# Mutating a nanobody against a Corynebacterium DUF5318 protein

The surface this nanobody covers is a largely helical patch of a DUF5318 domain-containing protein from Corynebacterium, flanked by loops and strands. It mixes exposed hydrophobic side chains with charged ones.

Target sequence: MAYKHVVSHAWERAQHLRQLRAGQLQREEVCDADFLLRAAAEHHGVAMQQDCPICGGPLTLTRWIYGDNLGRRSGSARSEQEIADLVAEGLEFTVHNVEVCRECRWNHLIRAATACAAC

Starting nanobody: QVQLQESGGGLVQAGGSLRVSCAASGRILSTYIIAWFRQAPGKEREFLAAMSPGGMTAYGDSVRGRFTISRDYAKNSVDLQLDGLRPEDTAVYYCAAEDVRRGRKRGRGLDYWGQGTQVTVSS

Backbone model:
């Protein structure tokens, strides 16, 4: 399995953190992970090496799949193995990586890419 | 005020299927996360599945592959299809809702709960 058309959202993440430090954003505006995102982090998430930029707590990576060819599976939280299994079925689709802090509810899209067979 | 009403519970043989529905008042499908839980006697409430207004979903580990969450705009409901039922799936099944206008306030979560519907799986 491979990823292509990778788009990093690190610039947007850094901009939001700068706005927070400058008082242009409040914590409540960025620490707003809803129940679905928190549940995905608990049940499908993987620990990240980086800590939460807001509270210093553990940061968890979640993966979300999208594509017209996924039918009802589009928009669901998935593990890396489940994504690999879907690619092995011959599917190609978008994956969003979203980081989540379950302690303070910080969340941010950090990467989008297309999951595919050997590109 | 959000009102949630579960239906579709009942008695079913092991290996069978049921569909439970969470009917809601107002525009709940467009503004709330809907989640399904269950609770068996003497056990903690267990997360089963959740769906956002945009149709995004996540499932609990214990039910992966057996249960499917879906929405029905005509019925204004979020349904949970229960397949491959086992006696250990016997529980009261609850739906709950959280406003997606995400928390400026700490402690916001699933604020609204239905009364529950009993699912009993016989051997």
């Amino acid at each position: 399995m491979a990823y292509k058309h990778v788009v990093s959202h690190a610039w947007e993440r850094a901009q939001h953190l700068r706005q927070l430090r400058a008082g242009q954003l409040q914590r409540e505006e960025v620490c707003d992970a809803d129940f679905l995102l928190r549940a995905a982090a608990e049940h499908h998430g993987v620990a990240m090496q980086q800590d939460c930029p807001i509270c210093g707590g553990p940061l968890t990576l979640t993966r979300w799949i999208y594509g017209d060819n996924l039918g009802r599976r589009s928009g669901s939280a998935r593990s890396e193995q489940e994504i690999a299994d879907l690619v092995a079925e011959g599917l190609e689709f978008t994956v969003h990586n979203v980081e989540v802090c379950r302690e303070c509810r910080w969340n941010h899209l950090i990467r989008a890419a297309t999951a595919c067979a050997a590109c | 005020q959000v009102q949630l009403q579960e239906s579709g519970g009942g008695l079913v043989q092991a290996g069978g299927s049921l569909r439970v529905s969470c009917a809601a008042s107002g525009r709940i499908l467009s503004t709330y996360i809907i989640a399904w839980f269950r609770q068996a006697p003497g056990k903690e409430r267990e997360f089963l599945a959740a769906m956002s207004p945009g149709g995004m979903t996540a499932y609990g580990d214990s039910v992966r592959g057996r249960f499917t969450i879906s929405r029905d705009y005509a019925k204004n409901s979020v349904d949970l299809q229960l397949d491959g039922l086992r006696p250990e799936d016997t529980a009261v099944y609850y739906c709950a809702a959280e406003d997606v206008r995400r928390g400026r306030k700490r402690g916001r979560g699933l604020d609204y709960w239905g009364q529950g519907t009993q699912v009993t799986v016989s051997s």

All structures and outcomes here come from a prediction model, and real binding may differ. Numbering runs sequentially along each chain and follows no antibody scheme. Each variant is built on the running best and compared with it.

## Beside target Asp34

The first variant combines Gly103Ser and Lys105Thr in CDR3, and it ranks higher. Binder Gly103 only grazes target Asp32, whereas the serine packs against target Asp34. Binder Lys105 has no steady partner, and the threonine just brushes target Arg105. Removing a positive charge near that arginine may help, but the two effects cannot be separated. Both mutations carry forward.

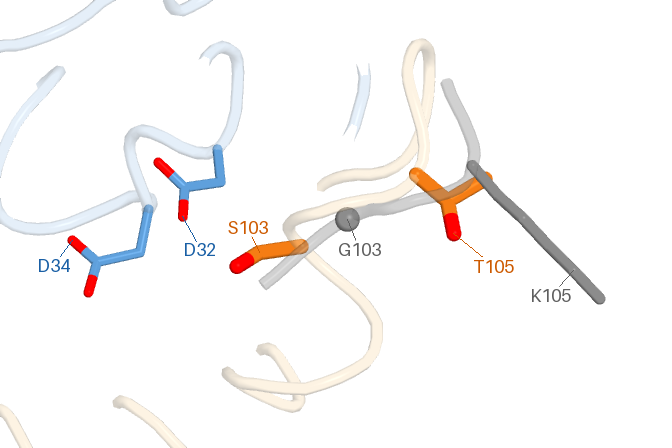
Gly103Ser and Lys105Thr near target Asp32 and Asp34, with old side chains in gray, new ones in orange and target residues in blue. The close-ups each come from a single predicted structure, whose polar contacts are dashed; the text counts only contacts that most of the models share.

With Ile33Glu and Arg106Lys, predicted affinity decreases sharply, and the model cannot place the binder reliably. Binder Ile33, in CDR1, packs on target Asp34 and Leu36, so glutamate would put an acid beside an acid and a greasy side chain. Lysine at binder 106 keeps the positive charge that sits near target Arg27. The glutamate is the likelier culprit.

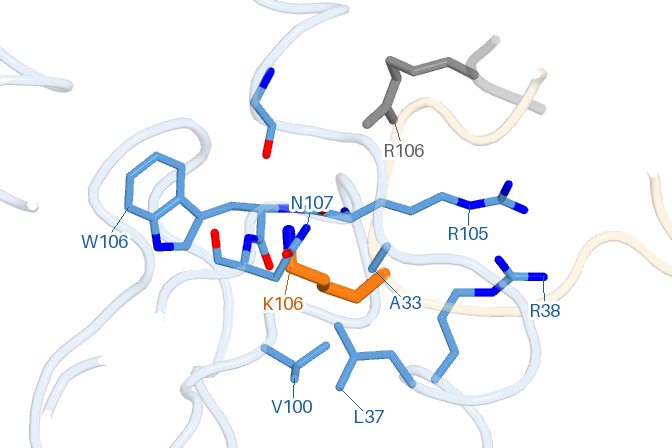
Arg106Lys overlaid on the earlier pose, with target residues including Arg38, Arg105 and Trp106.

## Around target Arg38

Met51Gln with Glu98Gln is computed to be strongly unfavorable. Binder Glu98 packs on target Phe35, hydrogen bonds to its backbone and forms a salt bridge with target Arg38. Glutamine keeps the Phe35 contacts but has no charge for the bridge, which plausibly explains the drop. Binder 51 skims target Leu36 either way, though CDR2 adjusts: its Thr57 gains packing on target Ser76 and its Met56 loses packing on target Gly75.

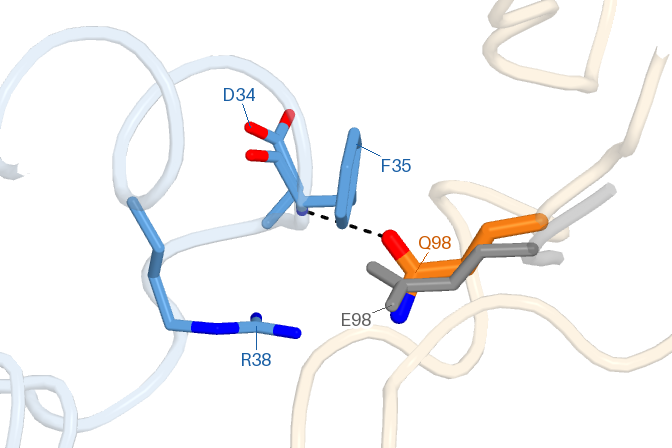
Glu98Gln beside target Asp34, Phe35 and Arg38.

Glu98Met with Arg104Asn ranks far lower, with no dependable pose. Methionine can supply neither the salt bridge nor the carboxylate's hydrogen bond to the target backbone. Shortening binder Arg104 may also cost its packing on target Asp32.

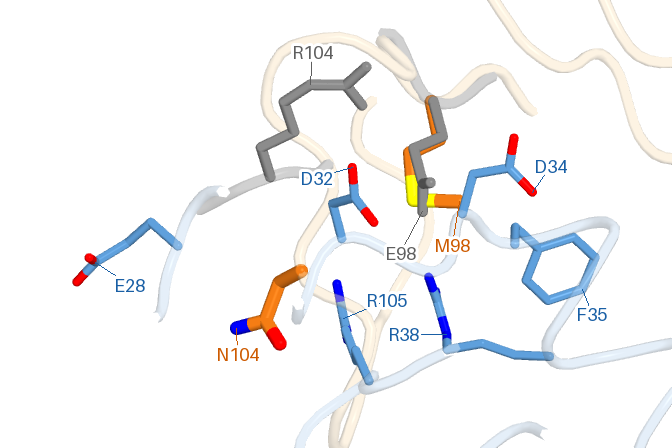
Glu98Met and Arg104Asn overlaid on the earlier pose, near target Asp32, Phe35 and Arg38.

Under Tyr59Phe and Gly109Tyr, the modelled interface deteriorates severely and its geometry becomes uncertain. Binder Tyr59 hydrogen bonds to target His44 through its backbone, which phenylalanine could also do. Suspicion therefore falls on binder Gly109, which lightly touches target Arg38 and Arg105. A tyrosine there may crowd them or disfavor a backbone shape that glycine allows.

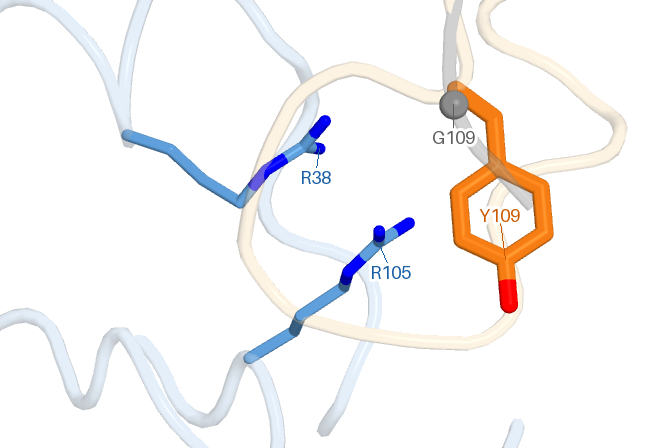
Gly109Tyr overlaid on the earlier pose, beside target Arg38 and Arg105.

## Target Phe35 and its neighbors

Ile33Tyr with Ser103Thr is computed to be highly unfavorable, and no trustworthy pose emerges. Both binder positions pack on target Asp34, and Ile33 also on target Leu36. Each gains bulk, the tyrosine much more, so crowding is a reasonable guess.

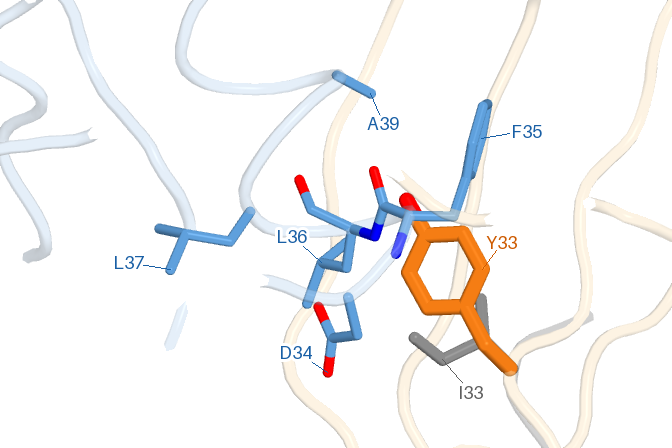
Ile33Tyr overlaid on the earlier pose, against target Asp34, Phe35 and Leu36.

Pairing Ile33Tyr with Ser52Met ranks far lower too, again without a reliable placement. Binder Ser52 makes only glancing contact with target Leu36, and methionine may be too long for that gap. The tyrosine is common to this variant and the previous one, suggesting that a large ring fits poorly at binder 33, although it is never tested alone.

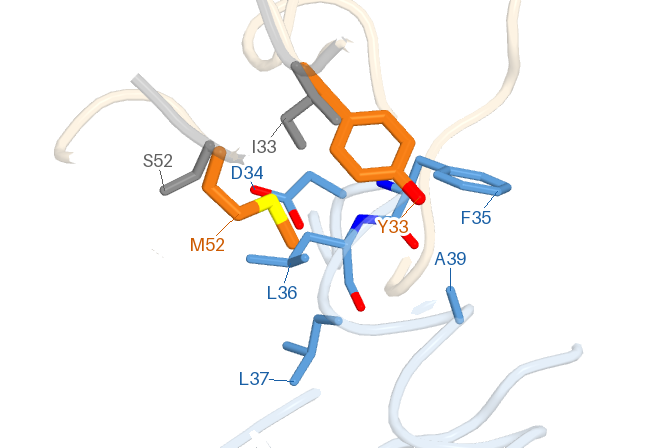
Ile33Tyr and Ser52Met overlaid on the earlier pose, near target Asp34, Phe35 and Leu36.

Predicted affinity decreases steeply with Glu98Ile and Arg108Tyr, and the pose is unresolved. Binder Arg108 only brushes target Arg38 and Arg105, so it has little direct contact to lose. Isoleucine at binder 98, like glutamine and methionine, removes the charge that pairs with target Arg38, which points again to that salt bridge.

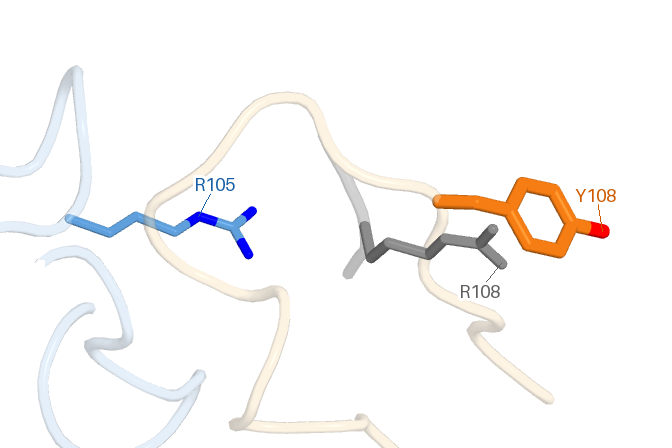
Arg108Tyr overlaid on the earlier pose, next to target Arg105.

Ser103Leu and Leu110Phe make the modelled interface deteriorate greatly, leaving no credible pose. Leucine would put a bulky nonpolar group where binder Ser103 meets target Asp34. Binder Leu110 packs on target Phe35, which other binder side chains already surround, so a second ring may not fit.

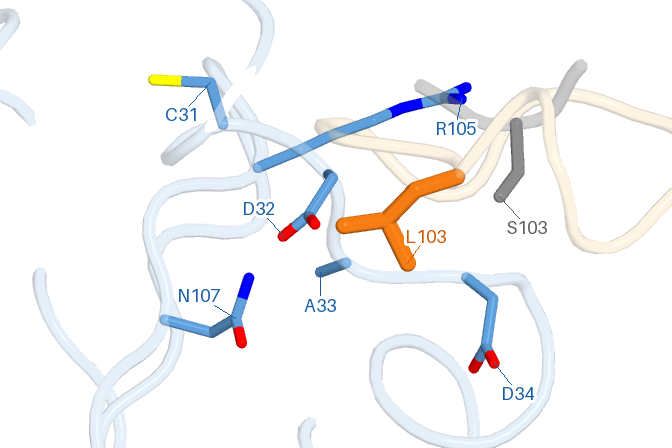
Ser103Leu overlaid on the earlier pose, near target Asp32, Asp34 and Arg105.

The variant carrying Arg106Phe and Leu110Asp ranks much lower, and the model settles on no arrangement. Phenylalanine would remove the like-charge pairing of binder Arg106 with target Arg27, in principle a relief. Aspartate, however, replaces the hydrophobic contact of binder Leu110 with a charge against target Phe35, probably the greater cost.

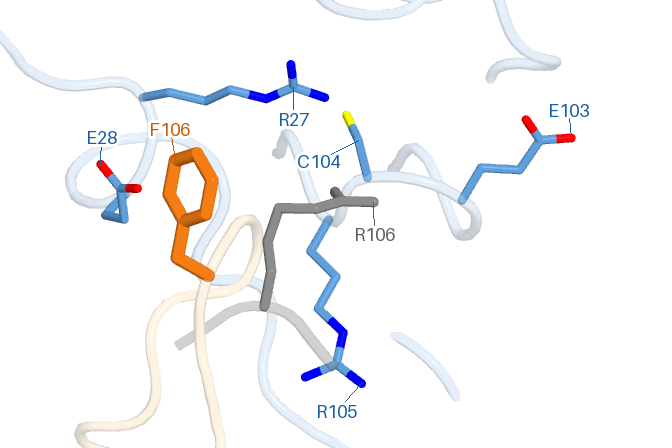
Arg106Phe overlaid on the earlier pose, near target Arg27, Cys104 and Arg105.

Ala50Ser with Gly107Phe is computed to be very unfavorable, and the binder's position is left in doubt. Binder Ala50 packs on target Phe35, where a hydroxyl would be a poorer match. Binder Gly107 grazes target Arg105, and a ring there could clash or reshape CDR3. Either could be responsible.

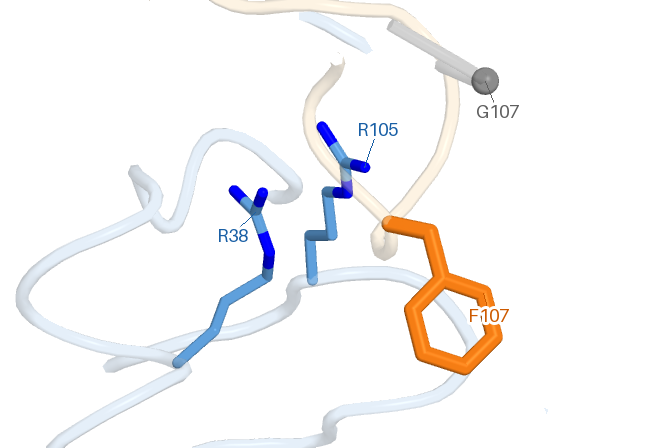
Gly107Phe overlaid on the earlier pose, beside target Arg38 and Arg105.

## CDR2 and CDR3 at the rim

With Ser52Asn and Arg106Leu, the modelled interface improves. Binder Asn52 reaches far enough to pack on target Leu36, which serine only skims. Binder Leu106 drops the positive charge near target Arg27 and packs on target Cys104 and Arg105, while binder Ser103 gains a backbone hydrogen bond to that same Arg105. Closer packing and less repulsion may both contribute. This becomes the running best.

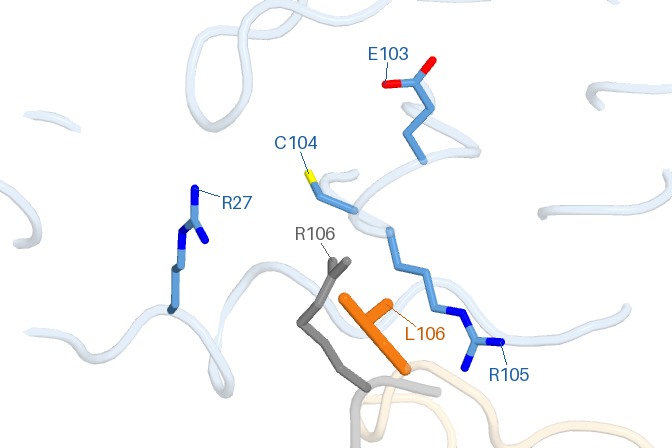
Arg106Leu among target Arg27, Glu103, Cys104 and Arg105.

Ala35Val with Arg104Leu ranks lower. Binder Arg104 packs on target Glu28 and Asp32 and hydrogen bonds to the Glu28 backbone, but leucine hardly reaches either. Binder Val35 still packs on target Phe35, yet binder Ile33 and Ala50 lose their contact with that ring, as if the larger side chain displaces them. The backbone bond from binder Ser103 to target Arg105 also disappears.

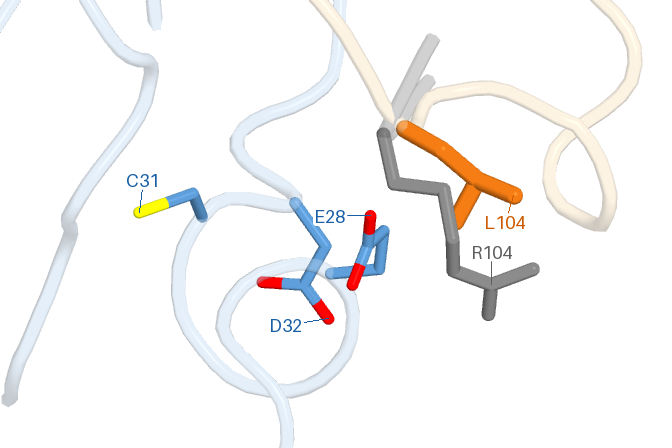
Arg104Leu near target Glu28, Cys31 and Asp32.

Thr57Ile and Arg104Phe leave predicted affinity about level, so the running best stays. Binder 57 pairs with target Gly75 and Ala77 through backbone hydrogen bonds, which isoleucine preserves. Binder Phe104 loses the hydrogen bond to target Glu28 but still packs on it and on Asp32. Reach may matter more than charge at this position.

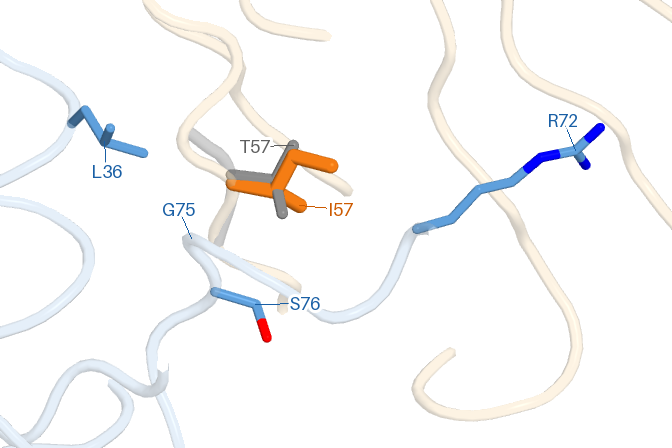
Thr57Ile near target Leu36, Arg72, Gly75 and Ser76.

Met56His with Leu110Val is computed to be strongly unfavorable. Binder His56 keeps methionine's packing on target Trp64 and Gly75 and adds packing and a hydrogen bond with target Tyr66. Binder Arg104 even gains a salt bridge to target Asp32. But the shorter valine at binder 110 no longer holds contact with target Phe35, and that loss seems to outweigh the gains at the rim.

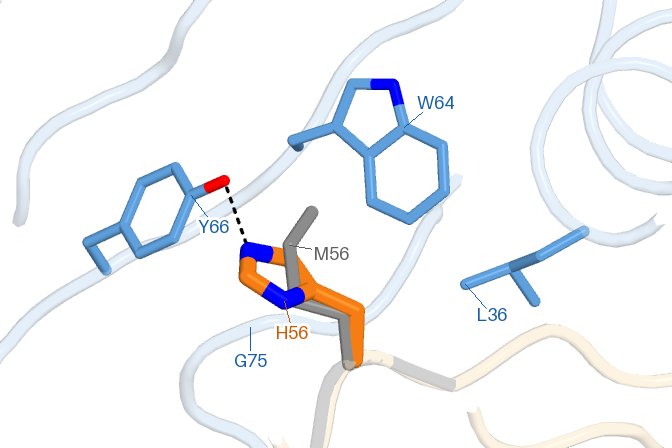
Met56His among target Leu36, Trp64, Tyr66 and Gly75.

## CDR1 and the CDR3 backbone

Predicted affinity increases with Ile33Val and Ser103Gly. Binder Val33 packs on target Asp34, Phe35 and Leu36, just as isoleucine does in the running best. Restoring glycine at binder 103 gives up the Asp34 packing and the backbone bond to target Arg105, leaving light contact with target Cys31 and Asp32. Binder Leu106 also stops packing on that arginine. The contacts do not explain the gain, though valine may simply fit more easily. Both mutations are kept.

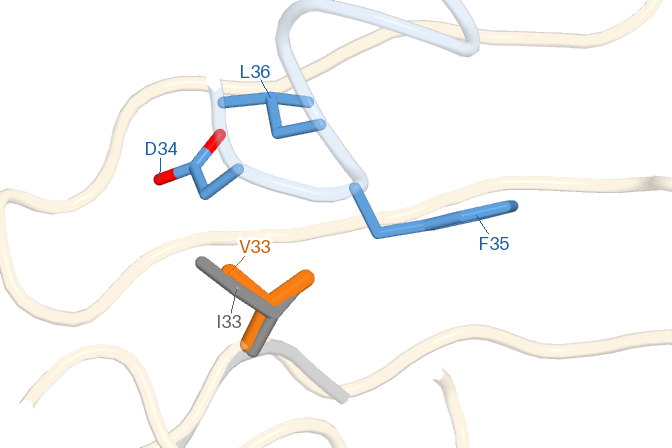
Ile33Val against target Asp34, Phe35 and Leu36.

Gly103Ser with Thr105Leu ranks about the same and is not carried forward. Binder Ser103 packs on target Asp34 again and hydrogen bonds to the backbone of target Asp32. Its backbone bonds to target Arg105, as does that of binder Leu105, where threonine has no steady contact. Binder Leu106 regains its packing there too. Added contacts in this stretch do not necessarily help the prediction.

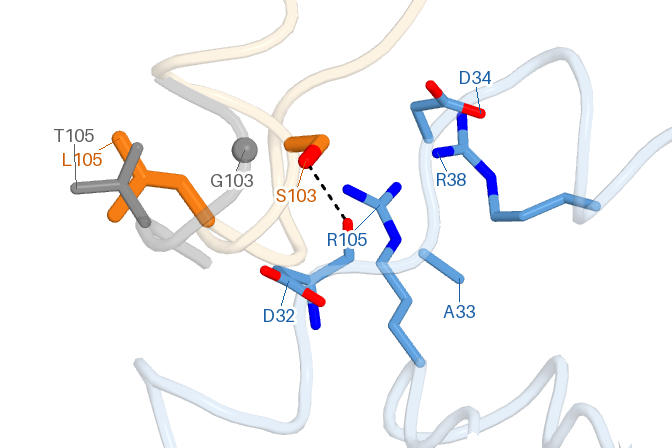
Gly103Ser and Thr105Leu near target Asp32, Asp34 and Arg105.

Tyr59Phe with Arg108Gln is computed to be roughly neutral, and the running best is unchanged. Binder 59 bonds to target His44 and binder 108 to target Arg105, both through backbone atoms, and both bonds survive. This supports the idea that Gly109Tyr caused the earlier drop involving Tyr59Phe.

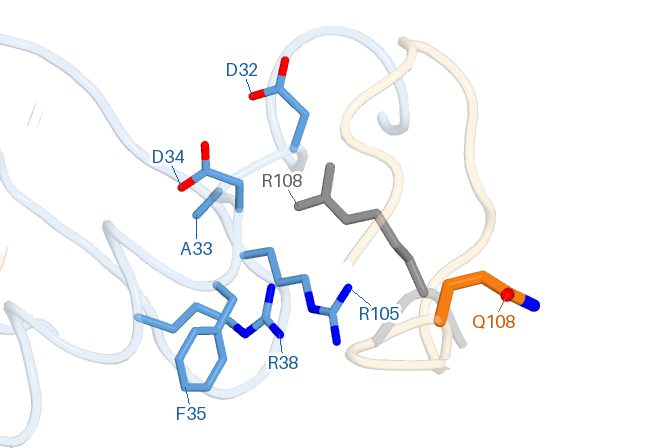
Arg108Gln near target Asp34, Phe35, Arg38 and Arg105.

## The whole interface

The best design overall carries Ile33Val, Ser52Asn, Lys105Thr and Arg106Leu, with binder 103 back at glycine. It ranks far higher than the start, and its modelled interface is confident.

Final nanobody: QVQLQESGGGLVQAGGSLRVSCAASGRILSTYVIAWFRQAPGKEREFLAAMNPGGMTAYGDSVRGRFTISRDYAKNSVDLQLDGLRPEDTAVYYCAAEDVRRGRTLGRGLDYWGQGTQVTVSS

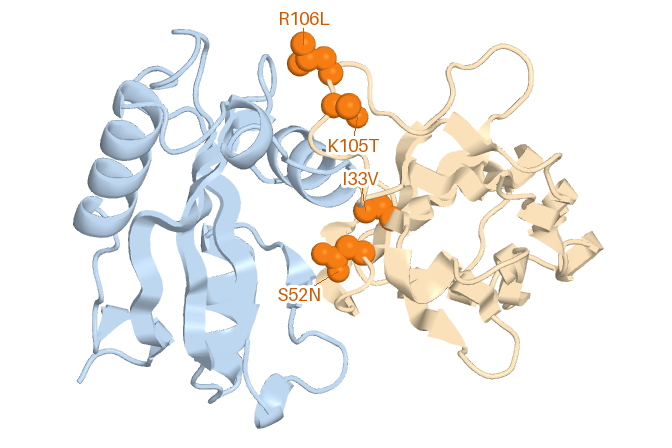
The final complex, with the target in pale blue, the binder in pale orange and side chains that differ from the start as orange spheres.

Since mutations come in pairs, preferences at single positions are inferences. The predictions favor a snug hydrophobic cradle for target Phe35, built from binder Val33, Ala35, Phe37, Phe47, Ala50 and Leu110. They favor a compact aliphatic side chain at binder 33, alanine at 35 and 50, and leucine at 110. Beside this cradle, binder Glu98 supplies the charge that pairs with target Arg38.

Further out, the predictions favor binder Asn52 against target Leu36 and an uncharged Leu106 in place of the arginine near target Arg27. Binder 104 appears to need enough reach to pack on target Glu28. Binder Met56 covers target Trp64, and framework Arg64 forms a salt bridge with target Glu82. Binder 57, 59 and 108 bond through their backbones and tolerate some substitution.

The changes to avoid, going by these predictions, are neutralizing binder Glu98, putting an acid or a large ring at binder 33 or 110, shortening binder Leu110, and replacing binder Gly107 or Gly109 with aromatics. Extra contacts at the rim are unlikely to make up for a looser fit around target Phe35.